The site on this bacterial DUF86 domain-containing protein poses a mixed chemical problem. Greasy leucines share a helix with charged and polar side chains, while the neighboring loops expose backbone groups that need hydrogen-bond partners if water is displaced. Every structure and binding effect described here is computed, not measured.

Target sequence: MLAPRDLQYLLDILISAKLALNYVSRSSWSSFVEDVQLQDSVIRRLEVIGEAERRLSERTRVSLSRIPFIMMRNRIIHEYDKIVLEVVWDTVQQDLPTLVESLEKVLPAQEPEEQSYY

Starting minibinder, 71 residues: MSEEKRRLKREVFEALGRILMPSPEEAERYVEEWYEKVTDEELEELLRRFKKKGSPDYEEAIKLIEEILAL

Co-folded model of the target and the binder:
């Protein structure tokens, strides 16, 4: 249960999910669409999440079957060889909060620092 | 592997088991399963993530891993 490499992957998922949520915490859809740097940062976080989810061992995936992993497919984000910003935005807004909440029940809660999540 | 390094690796997984496992029995099984198998590379990768998260919960594991990697 929870091999060292699987712990590494779970931490990558949690950290990246929290970062993506923080990146858009003060954004609207309209501001997100106009901000390429923000888009790139969020997409990078989702790619890290997707790769880490794919690398989880079967044993760990079975033991954590309650966690709503997003199982992001590169094809979904890059439909027709183009990034689909609506899918990116919806994944962050609709899926990541539940993923973070579920993962924090398994991994110790990070203590809040004086981070500005504005 | 030296006796000191084996002991430190056991201490790492004792610390992690207290954090991650729901019972003392499961924590003991976690230690026994992994402490001899874990590689220095795996410990180094975990160390980097623990430091990124900034959580004080991992502070003991961080110190122990740093000791192992300094040997």
């Amino acid at each position: 249960m929870l091999a060292p490499r699987d712990l590494q992957y779970l931490l990558d998922i949690l950290i990246s999910a929290k970062l993506a949520l923080n990146y858009v915490s003060r954004s609207s859809w309209s501001s997100f669409v106009e901000d390429v740097q923000l888009q790139d940062s969020v997409i990078r976080r989702l790619e890290v999440i997707g790769e880490a989810e794919r690398r989880l061992s079967e044993r760990t995936r079975v033991s954590l079957s309650r966690i709503p992993f997003i199982m992001m497919r590169n094809r979904i984000i890059h439909e027709y060889d183009k990034i689909v910003l609506e899918v990116v935005w919806d994944t962050v807004q609709q899926d990541l909060p539940t993923l973070v909440e579920s993962l924090e029940k398994v991994l110790p809660a990070q203590e809040p620092e004086e981070q500005s999540y504005y | 592997m030296s006796e000191e390094k084996r002991r430190l690796k056991r201490e790492v997984f004792e610390a992690l088991g207290r954090i991650l496992m729901p019972s003392p029995e499961e924590a003991e099984r976690y230690v026994e399963e992994w402490y001899e198998k874990v590689t220095d590379e795996e410990l180094e990768e975990l160390l980097r993530r623990f430091k990124k998260k900034g959580s004080p919960d991992y502070e003991e594991a961080i110190k122990l891993i740093e000791e192992i990697l300094a040997l």

Each candidate makes one mutation in the template, the best binder so far.

## Aspartate 57

D57, in binder helix 4, only grazes target P108 and A109. What follows from D to A at position 57?

The calculation strongly disfavors it and finds no reliable binding pose. Such light contacts do not explain so large an effect.

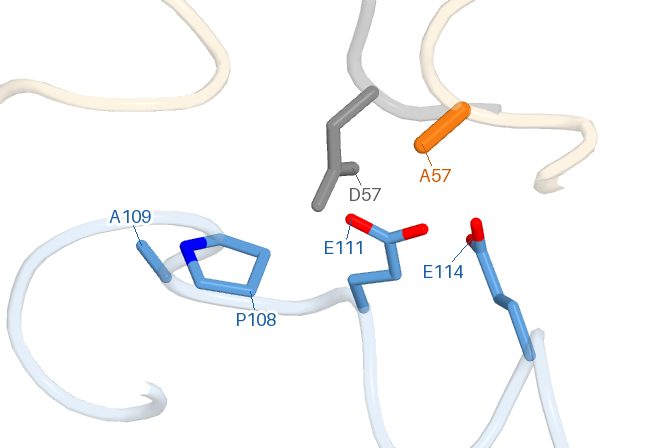
D to A at position 57, with the old side chain gray, the new one orange, and target P108, A109, E111 and E114 blue. Here and below, any dashes link polar atoms that lie close in one sampled model; only those that persist from model to model count as bonds in the text.

## Phenylalanine 50

In helix 3, F50 rests against target L7 and L11. How does F to L at position 50 fare?

The modelled interaction gets much weaker, and no convincing complex forms. Leucine is also hydrophobic, but probably cannot fill the ring's space.

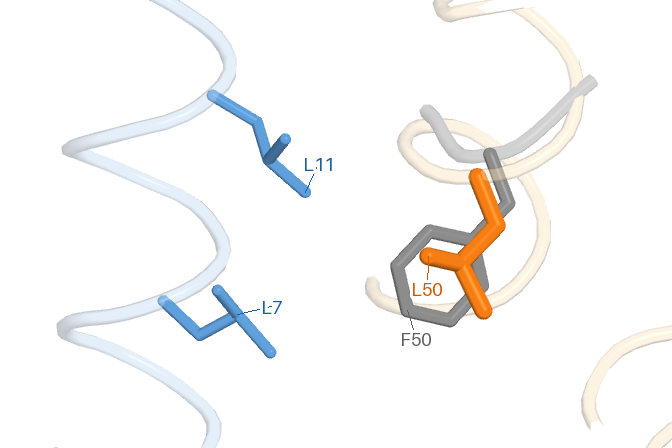
F to L at position 50, overlaid on the template's pose beside target L7 and L11.

## Tryptophan 34

W34, in helix 2, covers target A3 and P4 and hydrogen-bonds to the target's M1 backbone. What does W to N at position 34 do?

It is expected to reduce affinity sharply. The binder's placement becomes uncertain, plausibly because a small amide cannot replace the broad indole surface.

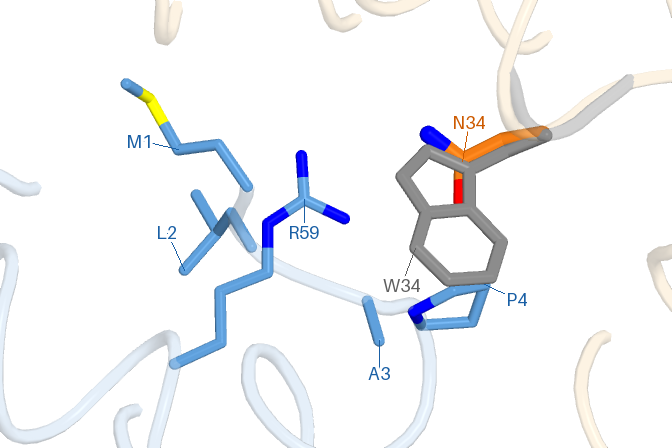
W to N at position 34, overlaid on the template's pose near target M1 through P4 and R59.

## Leucine 16

L16, in helix 1, just reaches target L7. What happens with L to F at position 16?

This candidate is heavily disfavored by the calculation and lacks a dependable pose. The ring may crowd the interface or the binder's own core.

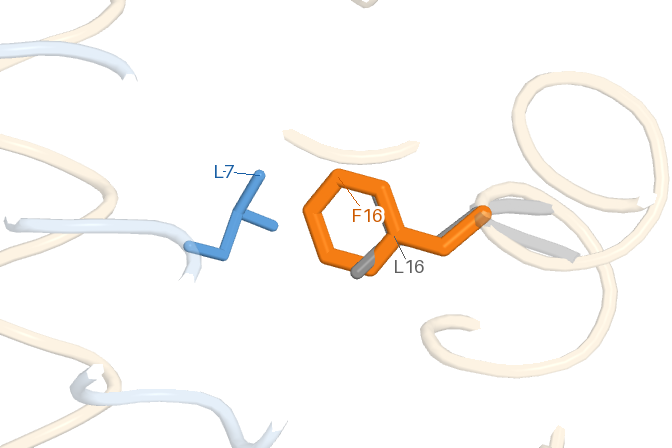
L to F at position 16, overlaid on the template's pose beside target L7.

## Phenylalanine 13

F13, also in helix 1, lies against target P4. What is the effect of F to Y at position 13?

The modelled interaction weakens greatly, leaving no trustworthy pose. Tyrosine adds only a hydroxyl, which may be buried without a partner.

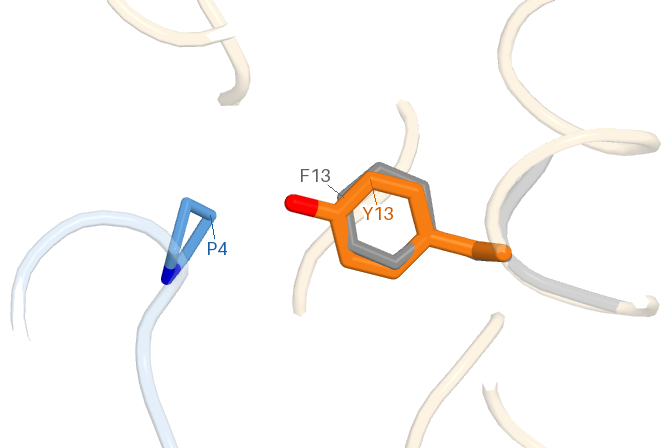
F to Y at position 13, overlaid on the template's pose beside target P4.

## Glutamate 45

E45, in helix 3, leans on target Q8. How does E to G at position 45 compare?

It is favored by the calculation and becomes the template. Glycine hardly meets target Q8, but that residue gains hydrogen bonds with binder R49 and the binder's E42 backbone, while binder L46 leaves target P4. Removing the glutamate may let its neighbors settle around the glutamine, outweighing glycine's usual cost in a helix.

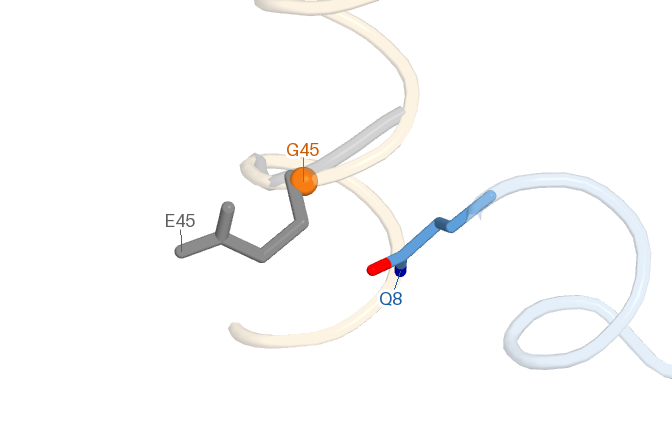
E to G at position 45, beside target Q8.

## Histidine at 57

In this template, D57 hydrogen-bonds to the target's Q110 backbone. What comes of D to H at position 57?

Predicted affinity is about unchanged, so the template stays. Histidine touches target P108 and P112 and bonds to the target's A109 backbone, but binder S55 and Y58 lose their hydrogen bonds to that loop. Gains and losses seem to cancel.

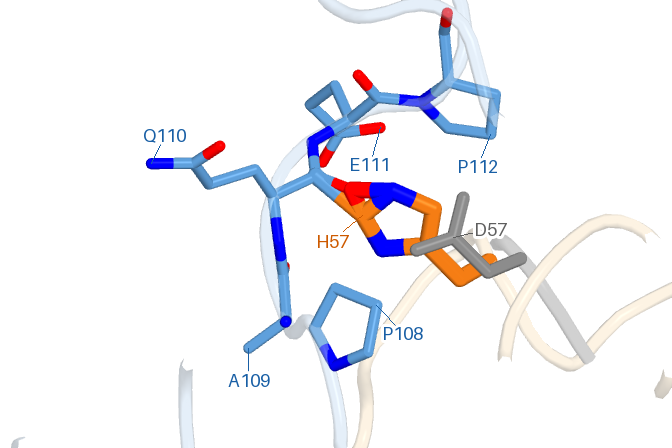
D to H at position 57, with target P108 through P112.

## Serine 55

S55, in a binder loop, touches target A109 and hydrogen-bonds to the target's Q110 backbone. Does S to L at position 55 matter?

The modelled interaction holds roughly steady, and the mutation is not kept. Leucine reaches target L11 and I15 instead, and binder D57 also loses its bond to target Q110. Hydrophobic burial apparently offsets the lost polar contacts.

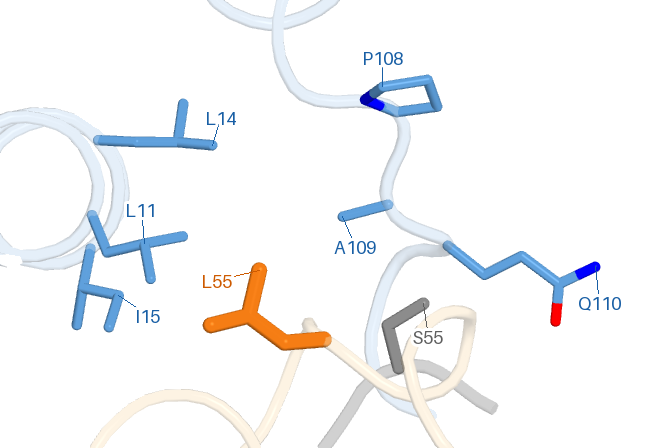
S to L at position 55, with target L11, L14, I15 and P108 through Q110.

## Asparagine at 34

With binder G45 present, W34 still covers target A3 and P4. How does W to N at position 34 fare in this setting?

Again the calculation strongly disfavors it, with no credible pose. Tryptophan lacks its hydrogen bond to target M1 in this template, so lost packing is the likelier cause.

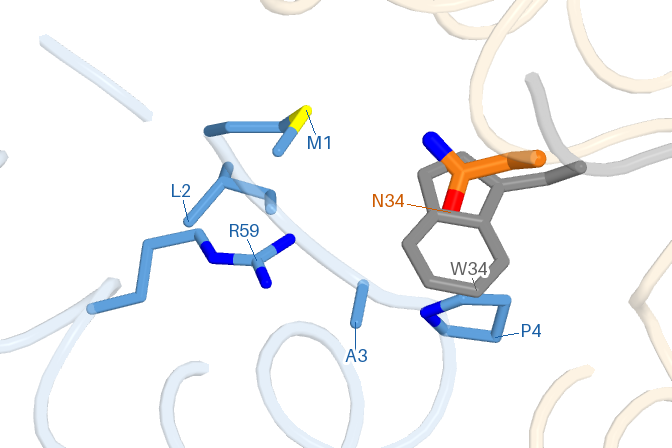
W to N at position 34, with target M1 through P4 and R59.

## Arginine at 34

What if the ring over target A3 and P4 gives way to a long, charged chain, through W to R at position 34?

Affinity is expected to fall steeply, and no clear pose emerges. Length seems a poor substitute for an aromatic face, and nearby target R59 may repel the charge.

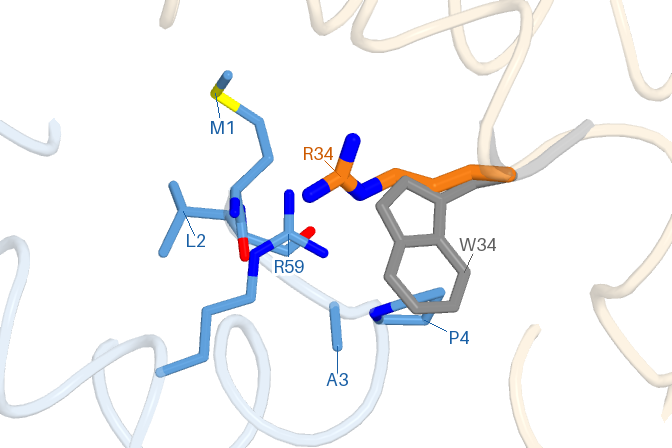
W to R at position 34, overlaid on the template's pose near target M1 through P4 and R59.

## Arginine 49

R49, in helix 3, lies along target Q8, L11 and D12, hydrogen-bonding to the glutamine and forming a salt bridge with the aspartate. What does R to L at position 49 do?

The modelled interaction gets far weaker. Leucine touches the same residues without the polar bonds, suggesting that packing alone is insufficient here.

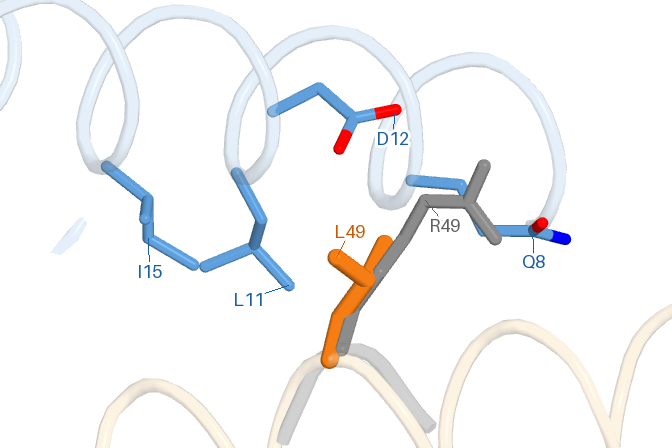
R to L at position 49, with target Q8, L11, D12 and I15.

## Glutamate at 49

R to E at position 49 reverses the charge paired with target D12. How does the calculation respond?

It disfavors the candidate by a wide margin. Glutamate still meets target Q8 and L11, but loses the hydrogen bonds and probably repels target D12. A new salt bridge from binder K52 to that aspartate does not compensate.

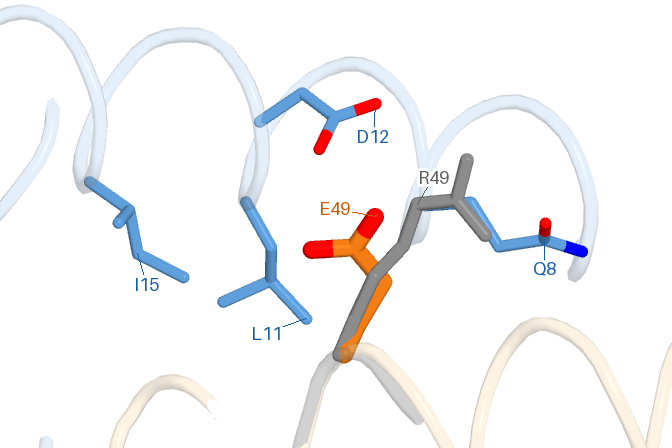
R to E at position 49, with target Q8, L11, D12 and I15.

## Tyrosine 58

Y58, in helix 4, hydrogen-bonds to the target's P108 backbone. What results from Y to H at position 58?

The mutation is expected to reduce affinity. Histidine merely brushes target P108, and binder S55 loses its bond to target Q110. The shorter side chain probably cannot reach the proline's carbonyl.

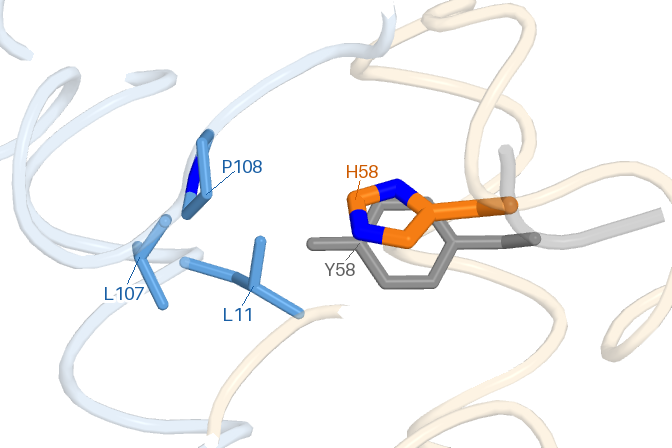
Y to H at position 58, with target L11, L107 and P108.

## Lysine at 49

Binder R49 bonds to both Q8 and D12 of the target. Where does R to K at position 49 rank?

The modelled interaction gets weaker, though less so than with leucine or glutamate. Lysine keeps the salt bridge and touches target L11, but loses target Q8. Charge thus appears to be only part of arginine's contribution, with its branched, hydrogen-bonding tip adding more.

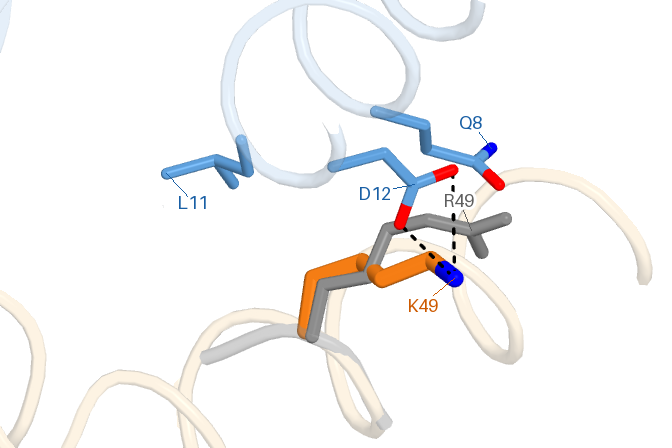
R to K at position 49, with target Q8, L11 and D12.

## Proline at 34

W to P at position 34 puts a different ring in place of the one on target A3 and P4. What follows?

It is strongly disfavored by the calculation, which cannot place the binder reliably. Like asparagine and arginine, proline lacks the broad aromatic surface, and it may also distort helix 2.

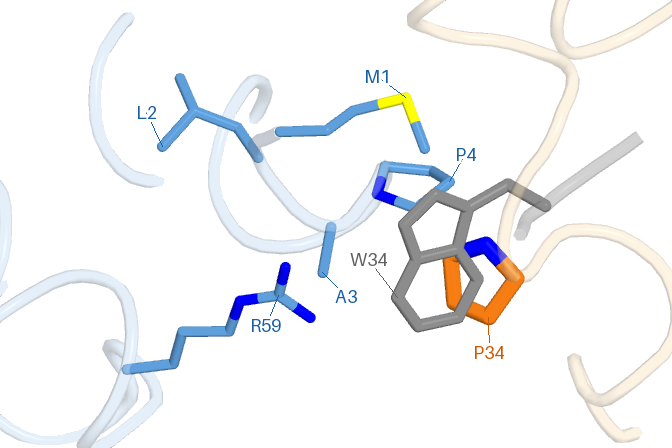
W to P at position 34, with target M1 through P4 and R59.

## Leucine 46

L46, in helix 3, nestles against target L7 and Q8. How does L to Y at position 46 turn out?

A large reduction in affinity is expected. Tyrosine adds packing and a hydrogen bond to the backbone at target P4, but binder F13 loses that proline and binder Y30 loses its bond to target L2. The extra bulk likely displaces useful neighbors.

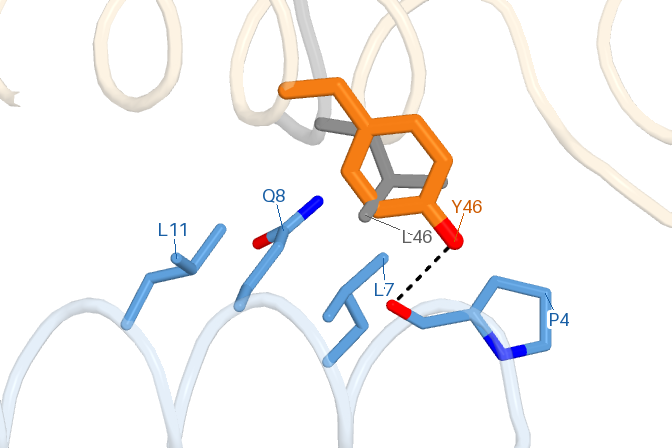
L to Y at position 46, with target P4, L7, Q8 and L11.

## Alanine at 57

In the template carrying G45, D57 bonds to the target's Q110 backbone. What does D to A at position 57 do here?

It is expected to enhance affinity and is kept. Alanine sits against target Q110 and E111, and its backbone hydrogen-bonds to that of target A109. Binder K53 gains a bond to the target's L107 backbone. A small, neutral residue may sit more easily beside acidic target E111, but only in this setting: the same mutation is strongly disfavored in the starting binder, a reversal the contacts do not fully explain.

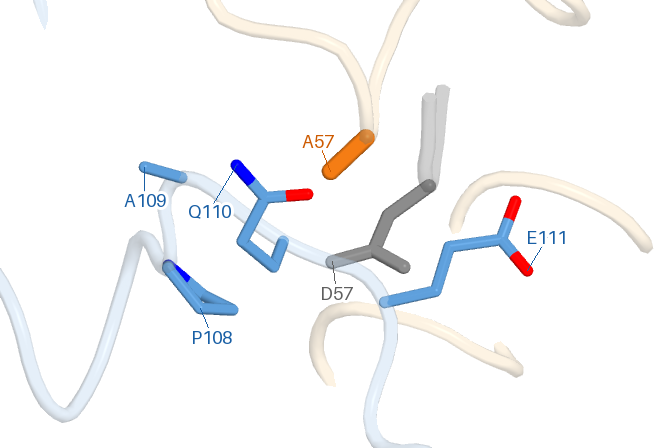
D to A at position 57, with target P108 through E111.

## What the target wants

The best design combines E to G at position 45 with D to A at position 57, and its modelled interaction is far stronger than the starting binder's.

Its sequence: MSEEKRRLKREVFEALGRILMPSPEEAERYVEEWYEKVTDEELEGLLRRFKKKGSPAYEEAIKLIEEILAL

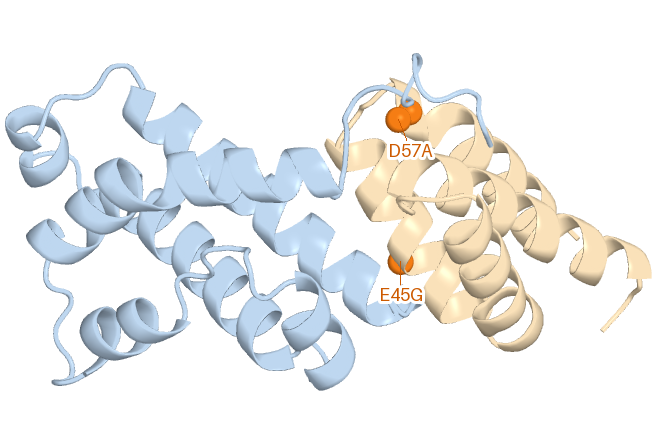
The final complex, with the target pale blue, the binder pale orange and the side chains that differ from the start as orange spheres.

The predictions favor aromatic packing around target P4, supplied by binder F13 and W34. Along the target helix, they prefer leucine at binder position 46, phenylalanine at 50 and arginine at 49, which engages target Q8 and D12 together. Against the target loop beginning at P108, they favor tyrosine at binder position 58 for its backbone hydrogen bond. Small residues are preferred at two binder positions: glycine at 45 and, with that glycine present, alanine at 57.

The calculation argues against extra bulk at binder positions 16 and 46, a hydroxyl at 13, smaller side chains at 50 and 58, and loss of the aromatic ring at 34 or the positive charge at 49. It tends to favor a new contact only when the useful ones around it survive.